Biochemist: The target is a flavin reductase family protein from a Clostridiales bacterium.

Target sequence: MDKLREIPLEQVSNIFGLIGHDWMLITAAKDGAVNTMTASWGCAGVLWNRPVAICFIRHSRYTFEFAEAADTMSLSFFGEEYRPALNLCGRVSGRDCNKFAEAKLTPVFYGDTPYVEEARMVLICRKLYADDIKEGNFIVPRLLANYPTRDFHRFYILEVKAALLRE

Starting binder: SHEENQRKMEEMEEEMYELMQQIAELEKIREILMKMMRKAEGSGDKKLKKILKQMLDNVVSMIDYLRMQLNQAMAEYEEFQRKYGRR

The predicted pose of the binder on its target:
């Protein structure tokens, strides 16, 4: 059985396909509990001479509480067979159910960082910086249509500490 | 063919419209729940506040999910239009 193995970060490629098309699970822990959510927005690149990823979480999502509390978190990416699990984790709140049990996913740890064992690729991250998307900072005003109830995202700039890949 | 491509584009547009309508309805429900939550705060009804919080979390999650679906549909439509559609 294939296992997740650490790879050089330079082998992480096709970020537009990984995030925008395949989607990802954002996973974090708070007070001994682990929560996850599906996300289709994000970035990866280089900032402050470090490999970074950026994830976006609306203030109203249950996962916001976990991302605020955690020092570390993970971004997990999956093969197509897990699309039903990603749909479920995007559709329901972890406040109401154990998403891992319902989606048949297994939370595991890399050090203190929770991630999803069934992932094809995982980015193990630590938080470096966070700020809010602000209404007054939109240069292209029509993008505000993504926030009709003013539920803006907080973005987290995350240092990528390790990348794990399933062969 | 041009006719098949035009028909496909119209199907994609209808899908996007249906998603937009579903999102709009859920946002109305969210506003109602937020009003009810504010009333429950004023009355101090802890059981009602907990139920409303759970309902609100569910609605917010569904809105986010539908927006991800709409974003995917919009991206697919723009790609199809660029390759096969009218200018």
């Amino acid at each position: 059985m294939d296992k997740l193995r650490e790879i050089p970060l330079e082998q992480v490629s096709n970020i537009f396909g990984l995030i925008g098309h395949d989607w990802m699970l954002i996973t974090a822990a708070k007070d001994g509990a682990v929560n996850t959510m599906t996300a289709s927005w994000g970035c990866a690149g280089v900032l402050w001479n470090r490999p970074v990823a950026i994830c976006f979480i609306r203030h109203s999502r249950y996962t916001f509480e976990f991302a605020e509390a955690a020092d570390t978190m993970s971004l997990s990416f999956f093969g197509e067979e897990y699309r039903p699990a990603l749909n479920l984790c995007g559709r329901v709140s972890g406040r109401d159910c154990n998403k891992f049990a319902e989606a048949k996913l297994t939370p595991v740890f890399y050090g203190d960082t929770p991630y999803v064992e069934e992932a094809r690729m995982v980015l193990i991250c630590r938080k470096l910086y966070a700020d809010d998307i602000k209404e007054g900072n939109f240069i292209v005003p029509r993008l505000l249509a993504n926030y009709p109830t003013r539920d803006f995202h907080r973005f987290y700039i995350l240092e990528v500490k390790a990348a794990l890949l399933r062969e | 063919s041009h006719e098949e491509n035009q028909r496909k584009m119209e199907e994609m547009e209808e899908e996007m419209y249906e998603l937009m309508q579903q999102i709009a309805e859920l946002e109305k429900i969210r506003e109602i729940l937020m009003k009810m939550m504010r009333k429950a705060e004023g009355s101090g009804d802890k059981k009602l506040k907990k139920i409303l919080k759970q309902m609100l979390d569910n609605v917010v999650s569904m809105i986010d999910y539908l927006r991800m679906q709409l974003n995917q549909a919009m991206a697919e439509y723009e790609e199809f239009q660029r390759k096969y559609g009218r200018r």

Structural biologist: Every structure and binding effect here is computed rather than measured.

Biochemist: The first candidate has asparagine in place of Asp64 and phenylalanine in place of Gln69, on the binder's second helix. What do the originals touch?

Structural biologist: That is unknown, since the starting binder has no reliable docked position. The pair is predicted to weaken binding. The candidate also fails to settle, so contacts offer no explanation.

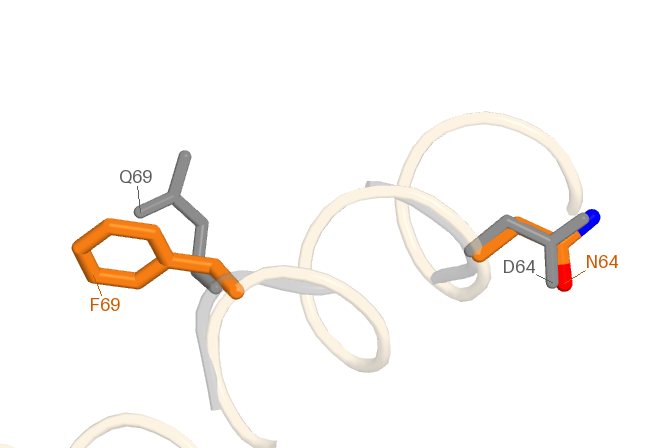
Asparagine replacing Asp64 and phenylalanine replacing Gln69, old binder overlaid on the new pose; close-ups show old side chains gray, new ones orange and target residues blue, though none is near enough here. Throughout, dashed lines are the polar contacts of just the one model drawn; the description keeps to bonds found in a majority of the models.

Biochemist: What about lysine in place of Asn71, on the same helix?

Structural biologist: Asn71 has no known partner either. The calculation disfavors lysine, and the binder's placement remains uncertain.

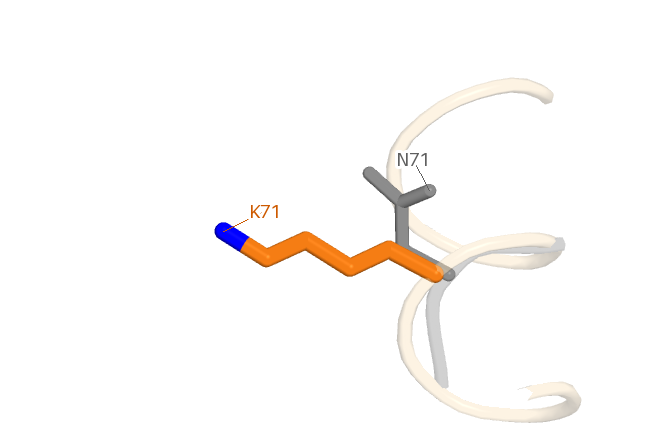
Lysine replacing Asn71, old binder overlaid on the new pose, with no target residue near enough to draw.

Biochemist: And lysine in place of Arg30, on the binder's first helix?

Structural biologist: From that same uncertain start, this is predicted to strengthen binding greatly, and becomes the running best. A definite pose appears: Lys30 packs against the target's Thr149 and Asp151, hydrogen-bonding to the former and forming a salt bridge with the latter, despite the target's positive Arg58 nearby. Lysine's slimmer tip may suit these loops better.

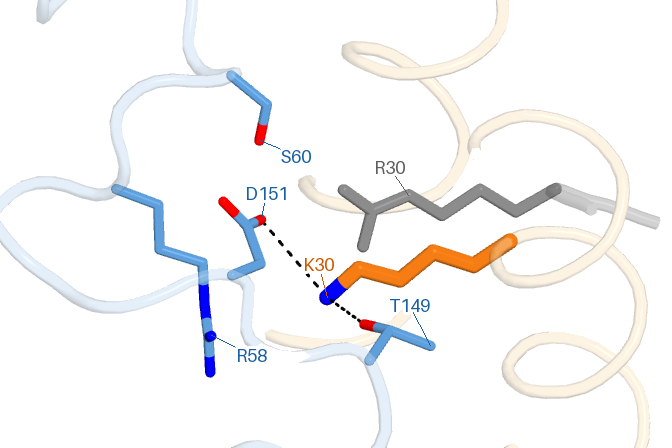
Lysine replacing Arg30, with target Arg58, Thr149 and Asp151.

Biochemist: Next is histidine in place of the binder's Gln72.

Structural biologist: Gln72, on the second helix, only grazes the target's His21, Trp23 and Arg83. The candidate is predicted to bind more weakly. Histidine grazes the same residues, leaving the cause unclear.

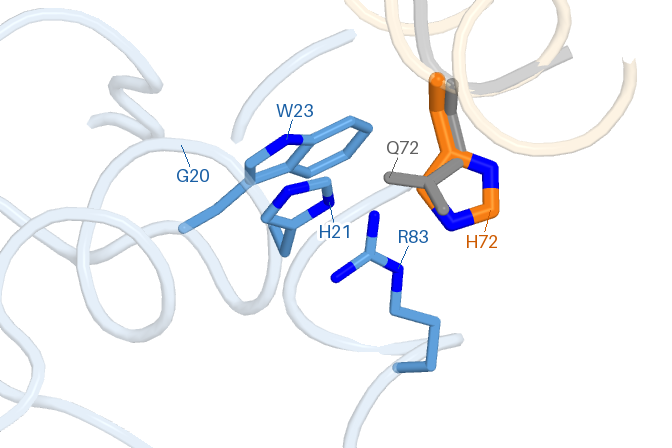
Histidine replacing Gln72, with target His21, Trp23 and Arg83.

Biochemist: How about methionine in place of Leu56, with lysine in place of Arg67?

Structural biologist: On the second helix, Leu56 rests against the target's Ser60, and Arg67 lies near its like-charged Arg58. The calculation disfavors the pair. Neither replacement holds a steady contact, and the binder's Asp57 loses its salt bridge to target Arg61 and its packing against target Tyr62. That whole patch may loosen.

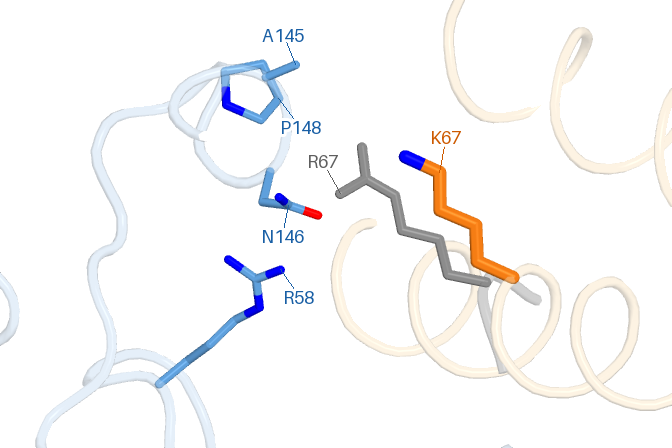
Lysine replacing Arg67, with target Arg58, Asn146 and Pro148.

Biochemist: Then aspartate in place of the binder's Asn58, and tryptophan in place of Ala75?

Structural biologist: Asn58 hydrogen-bonds to the target's Asp96, while Ala75, farther along the second helix, has no lasting partner. Together they are predicted to strengthen binding, and both join the running best. Trp75 lies against the target's His21, whereas the new aspartate faces Asp96's like charge. The added aromatic surface may outweigh that repulsion, but neither substitution is tested alone.

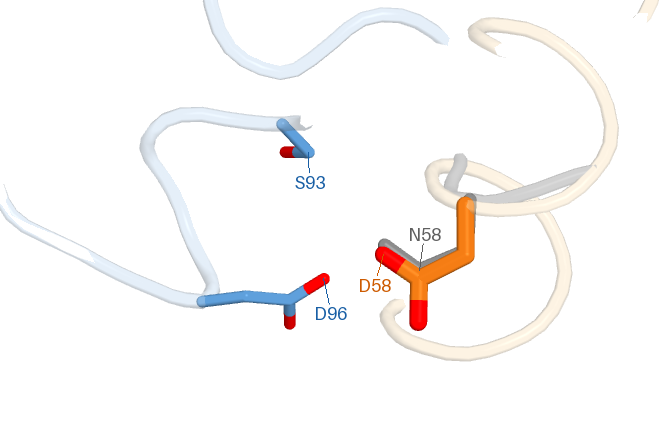
Aspartate replacing Asn58, with target Ser93 and Asp96.

Biochemist: What if arginine returns in place of Lys30?

Structural biologist: Lys30 holds the target's Thr149 and Asp151. The reversal is predicted to weaken binding sharply. Arginine still touches both but lacks the salt bridge. The binder's Gln54 also loses its hydrogen bond to target Asp96, and Leu56 leaves target Ser60, suggesting that the bulkier tip shifts the binder.

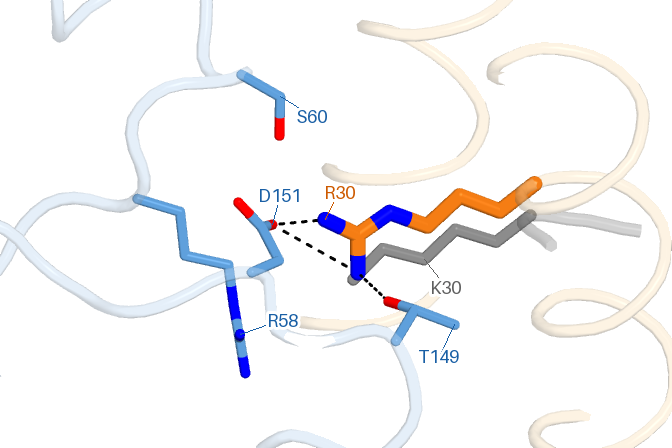
Arginine replacing Lys30, with target Arg58, Ser60, Thr149 and Asp151.

Biochemist: And aspartate in place of both Lys30 and Ser61 in the binder?

Structural biologist: Lys30 bridges to the target's Asp151, and Ser61, on the second helix, hydrogen-bonds to its Arg61. This candidate is strongly disfavored by the calculation, and no dependable pose remains. Aspartate may be too short at position 30, but either substitution could be responsible.

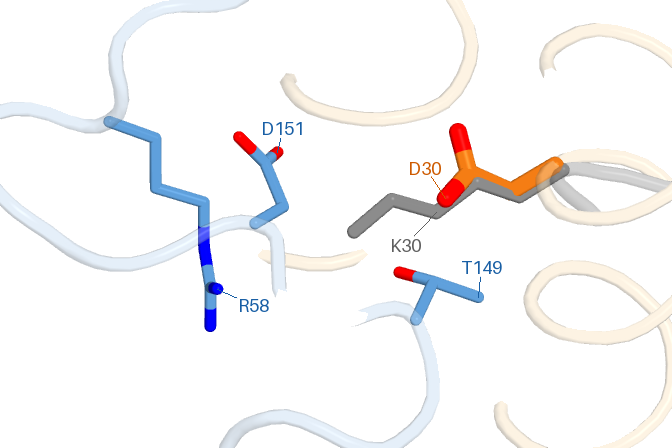
Aspartate replacing Lys30, overlaid on the earlier design's pose, with target Arg58, Thr149 and Asp151.

Biochemist: What does threonine in place of Ser61 do?

Structural biologist: Serine offers just that hydrogen bond to the target's Arg61. Threonine is predicted to bind more tightly and is carried forward. It keeps the bond and nestles against target Arg61, Arg91 and Val92, so its extra methyl probably fills a small gap. The binder's Tyr65 gains a hydrogen bond to target Asn87, though Met62 slips away from target Arg91.

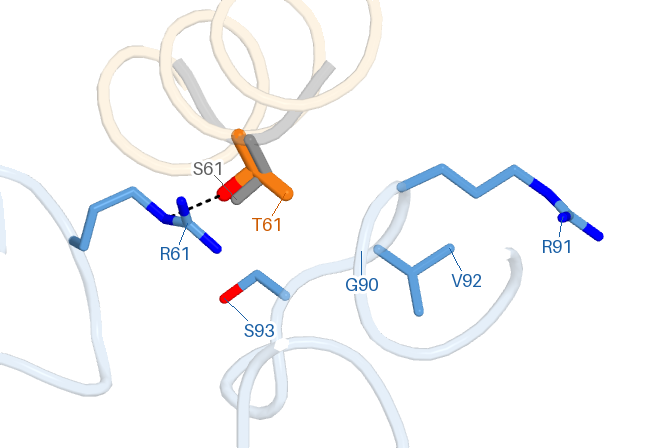
Threonine replacing Ser61, with target Arg61, Arg91 and Val92.

Biochemist: Now glutamine in place of both Arg67 and Asn71 in the binder.

Structural biologist: Arg67 sits near the target's positive Arg58, and Asn71 just brushes its Gly20. The calculation favors the pair, which enters the running best. Gln67 has no steady partner, but Gln71 hydrogen-bonds to the target's Trp41 and to the backbone of its Gly20 and Ser40. The binder's Gln69 also gains a bond to target Asn87. Longer reach and reduced repulsion could both contribute.

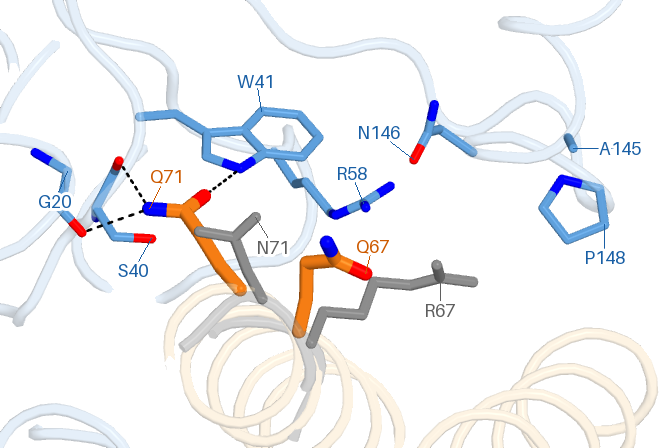
Glutamines replacing Arg67 and Asn71, with target Gly20, Ser40, Trp41 and Arg58.

Biochemist: What about valine in place of Gln69?

Structural biologist: Gln69 makes that hydrogen bond to Asn87, in a target helix. Predicted binding is essentially unchanged, so glutamine stays. Valine only skims the target's Trp23, suggesting that the bond adds little.

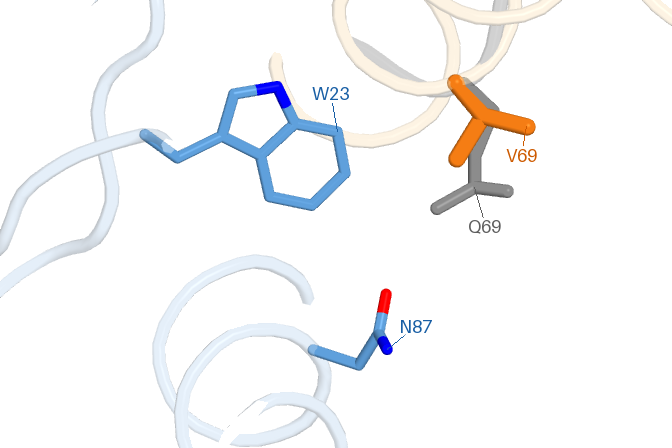
Valine replacing Gln69, with target Trp23 and Asn87.

Biochemist: And phenylalanine in place of the binder's Met62, with glutamate in place of Gln67?

Structural biologist: Met62 hardly reaches the target's Arg91, and Gln67 has no regular contact. The calculation shows no clear preference, so neither is kept. Phenylalanine leans on Arg91 without evident benefit, and glutamate finds no stable partner.

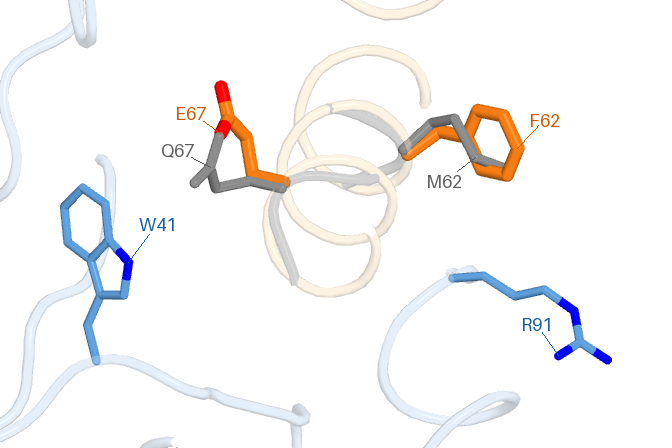
Phenylalanine replacing Met62 and glutamate replacing Gln67, with target Trp41 and Arg91.

Biochemist: Suppose the binder has tyrosine in place of both Thr61 and Trp75.

Structural biologist: Thr61 fits among the target's Arg61, Arg91 and Val92, while Trp75 covers its Gly20 and His21. The candidate is predicted to bind far more weakly. Tyr61 retains only packing against Arg61, and Tyr75 only against His21. The binder's Leu56 and Asp57 also lose hold of target Ser60 and Arg61, respectively. A ring may crowd threonine's niche, although the smaller ring at 75 could cost something too.

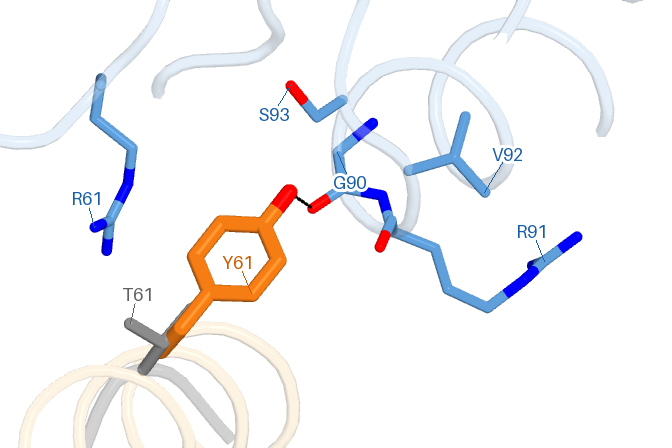
Tyrosine replacing Thr61, old binder overlaid on the new pose, with target Arg61, Arg91 and Val92.

Biochemist: How about aspartate in place of Glu27, with arginine in place of Lys30?

Structural biologist: On the first helix, Glu27 rests on the target's Pro148, and Lys30 engages its Thr149 and Asp151. The combination is predicted to weaken binding. Yet Asp27 still meets Pro148, and arginine keeps the salt bridge while adding a bond to Thr149's backbone. The contacts don't explain this, though arginine again fares worse.

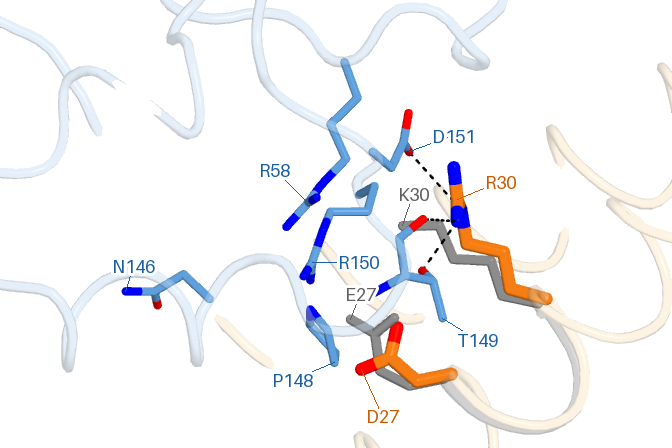
Aspartate replacing Glu27 and arginine replacing Lys30, with target Pro148, Thr149 and Asp151.

Biochemist: And glutamate in place of Gln72?

Structural biologist: In the running best, Gln72 lies against the target's Trp23 and hydrogen-bonds to its Arg83. Predicted binding stays about level, and glutamine remains. Glutamate forms a salt bridge with Arg83 but gives up the Trp23 packing, perhaps an even trade.

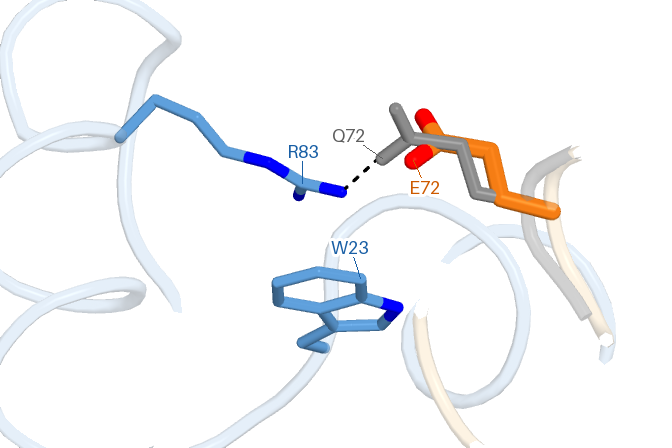
Glutamate replacing Gln72, with target Trp23 and Arg83.

Biochemist: What about glutamate in place of Lys30, with histidine in place of Leu56?

Structural biologist: Lys30 pairs with the target's Asp151 and bonds to its Thr149, while Leu56 touches its Ser60. The calculation finds little difference, so the running best stands. Glu30 keeps the Thr149 contacts despite facing Asp151's like charge, and both His56 and the binder's Val60 pack against Ser60. Unless those contacts compensate, reach and shape may matter more than charge at position 30.

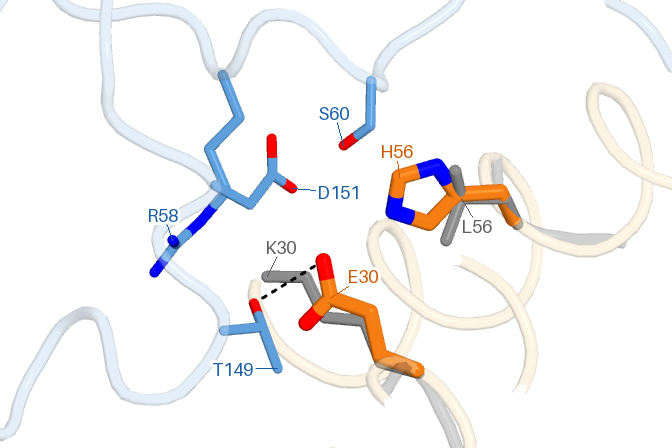
Glutamate replacing Lys30 and histidine replacing Leu56, with target Ser60, Thr149 and Asp151.

Biochemist: Which design is best overall?

Structural biologist: The one carrying Lys30, Asp58, Thr61, Gln67, Gln71 and Trp75. It has a confidently modelled interface and is predicted to bind far more tightly than the start.

Its sequence: SHEENQRKMEEMEEEMYELMQQIAELEKIKEILMKMMRKAEGSGDKKLKKILKQMLDDVVTMIDYLQMQLQQAMWEYEEFQRKYGRR

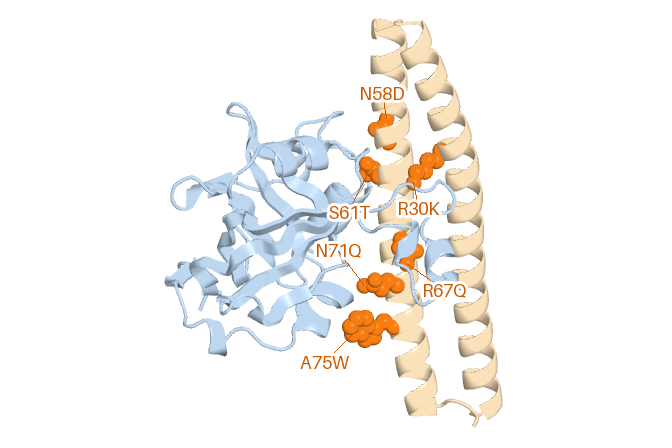
The whole final complex, target pale blue and binder pale orange, with side chains that differ from the start as orange spheres.

Biochemist: So what does this target want from a binder?

Structural biologist: The predictions favor a long, slender side chain at binder position 30, such as lysine, reaching the target's Thr149 and Asp151. At 61 they favor threonine, small enough to fit beside target Arg61, Arg91 and Val92. Glutamine at 71, bonding to the target's backbone, and tryptophan at 75, over its His21, also look useful, though each arrives with a second substitution.

The model also leans on binder residues never varied alone. Asp57 forms salt bridges with target Arg61 and Arg95, and Asp64 with target Arg58 and Arg61. Tyr65 packs around target Gly90, and Met68 against target Trp23. Binder positions 62, 67, 69 and 72 tolerate some change.

The predictions argue against arginine at 30 and histidine at 72 and, from paired substitutions only, against aspartate at 30 and aspartate or tyrosine at 61. An extra salt bridge or packing contact alone does not ensure tighter predicted binding.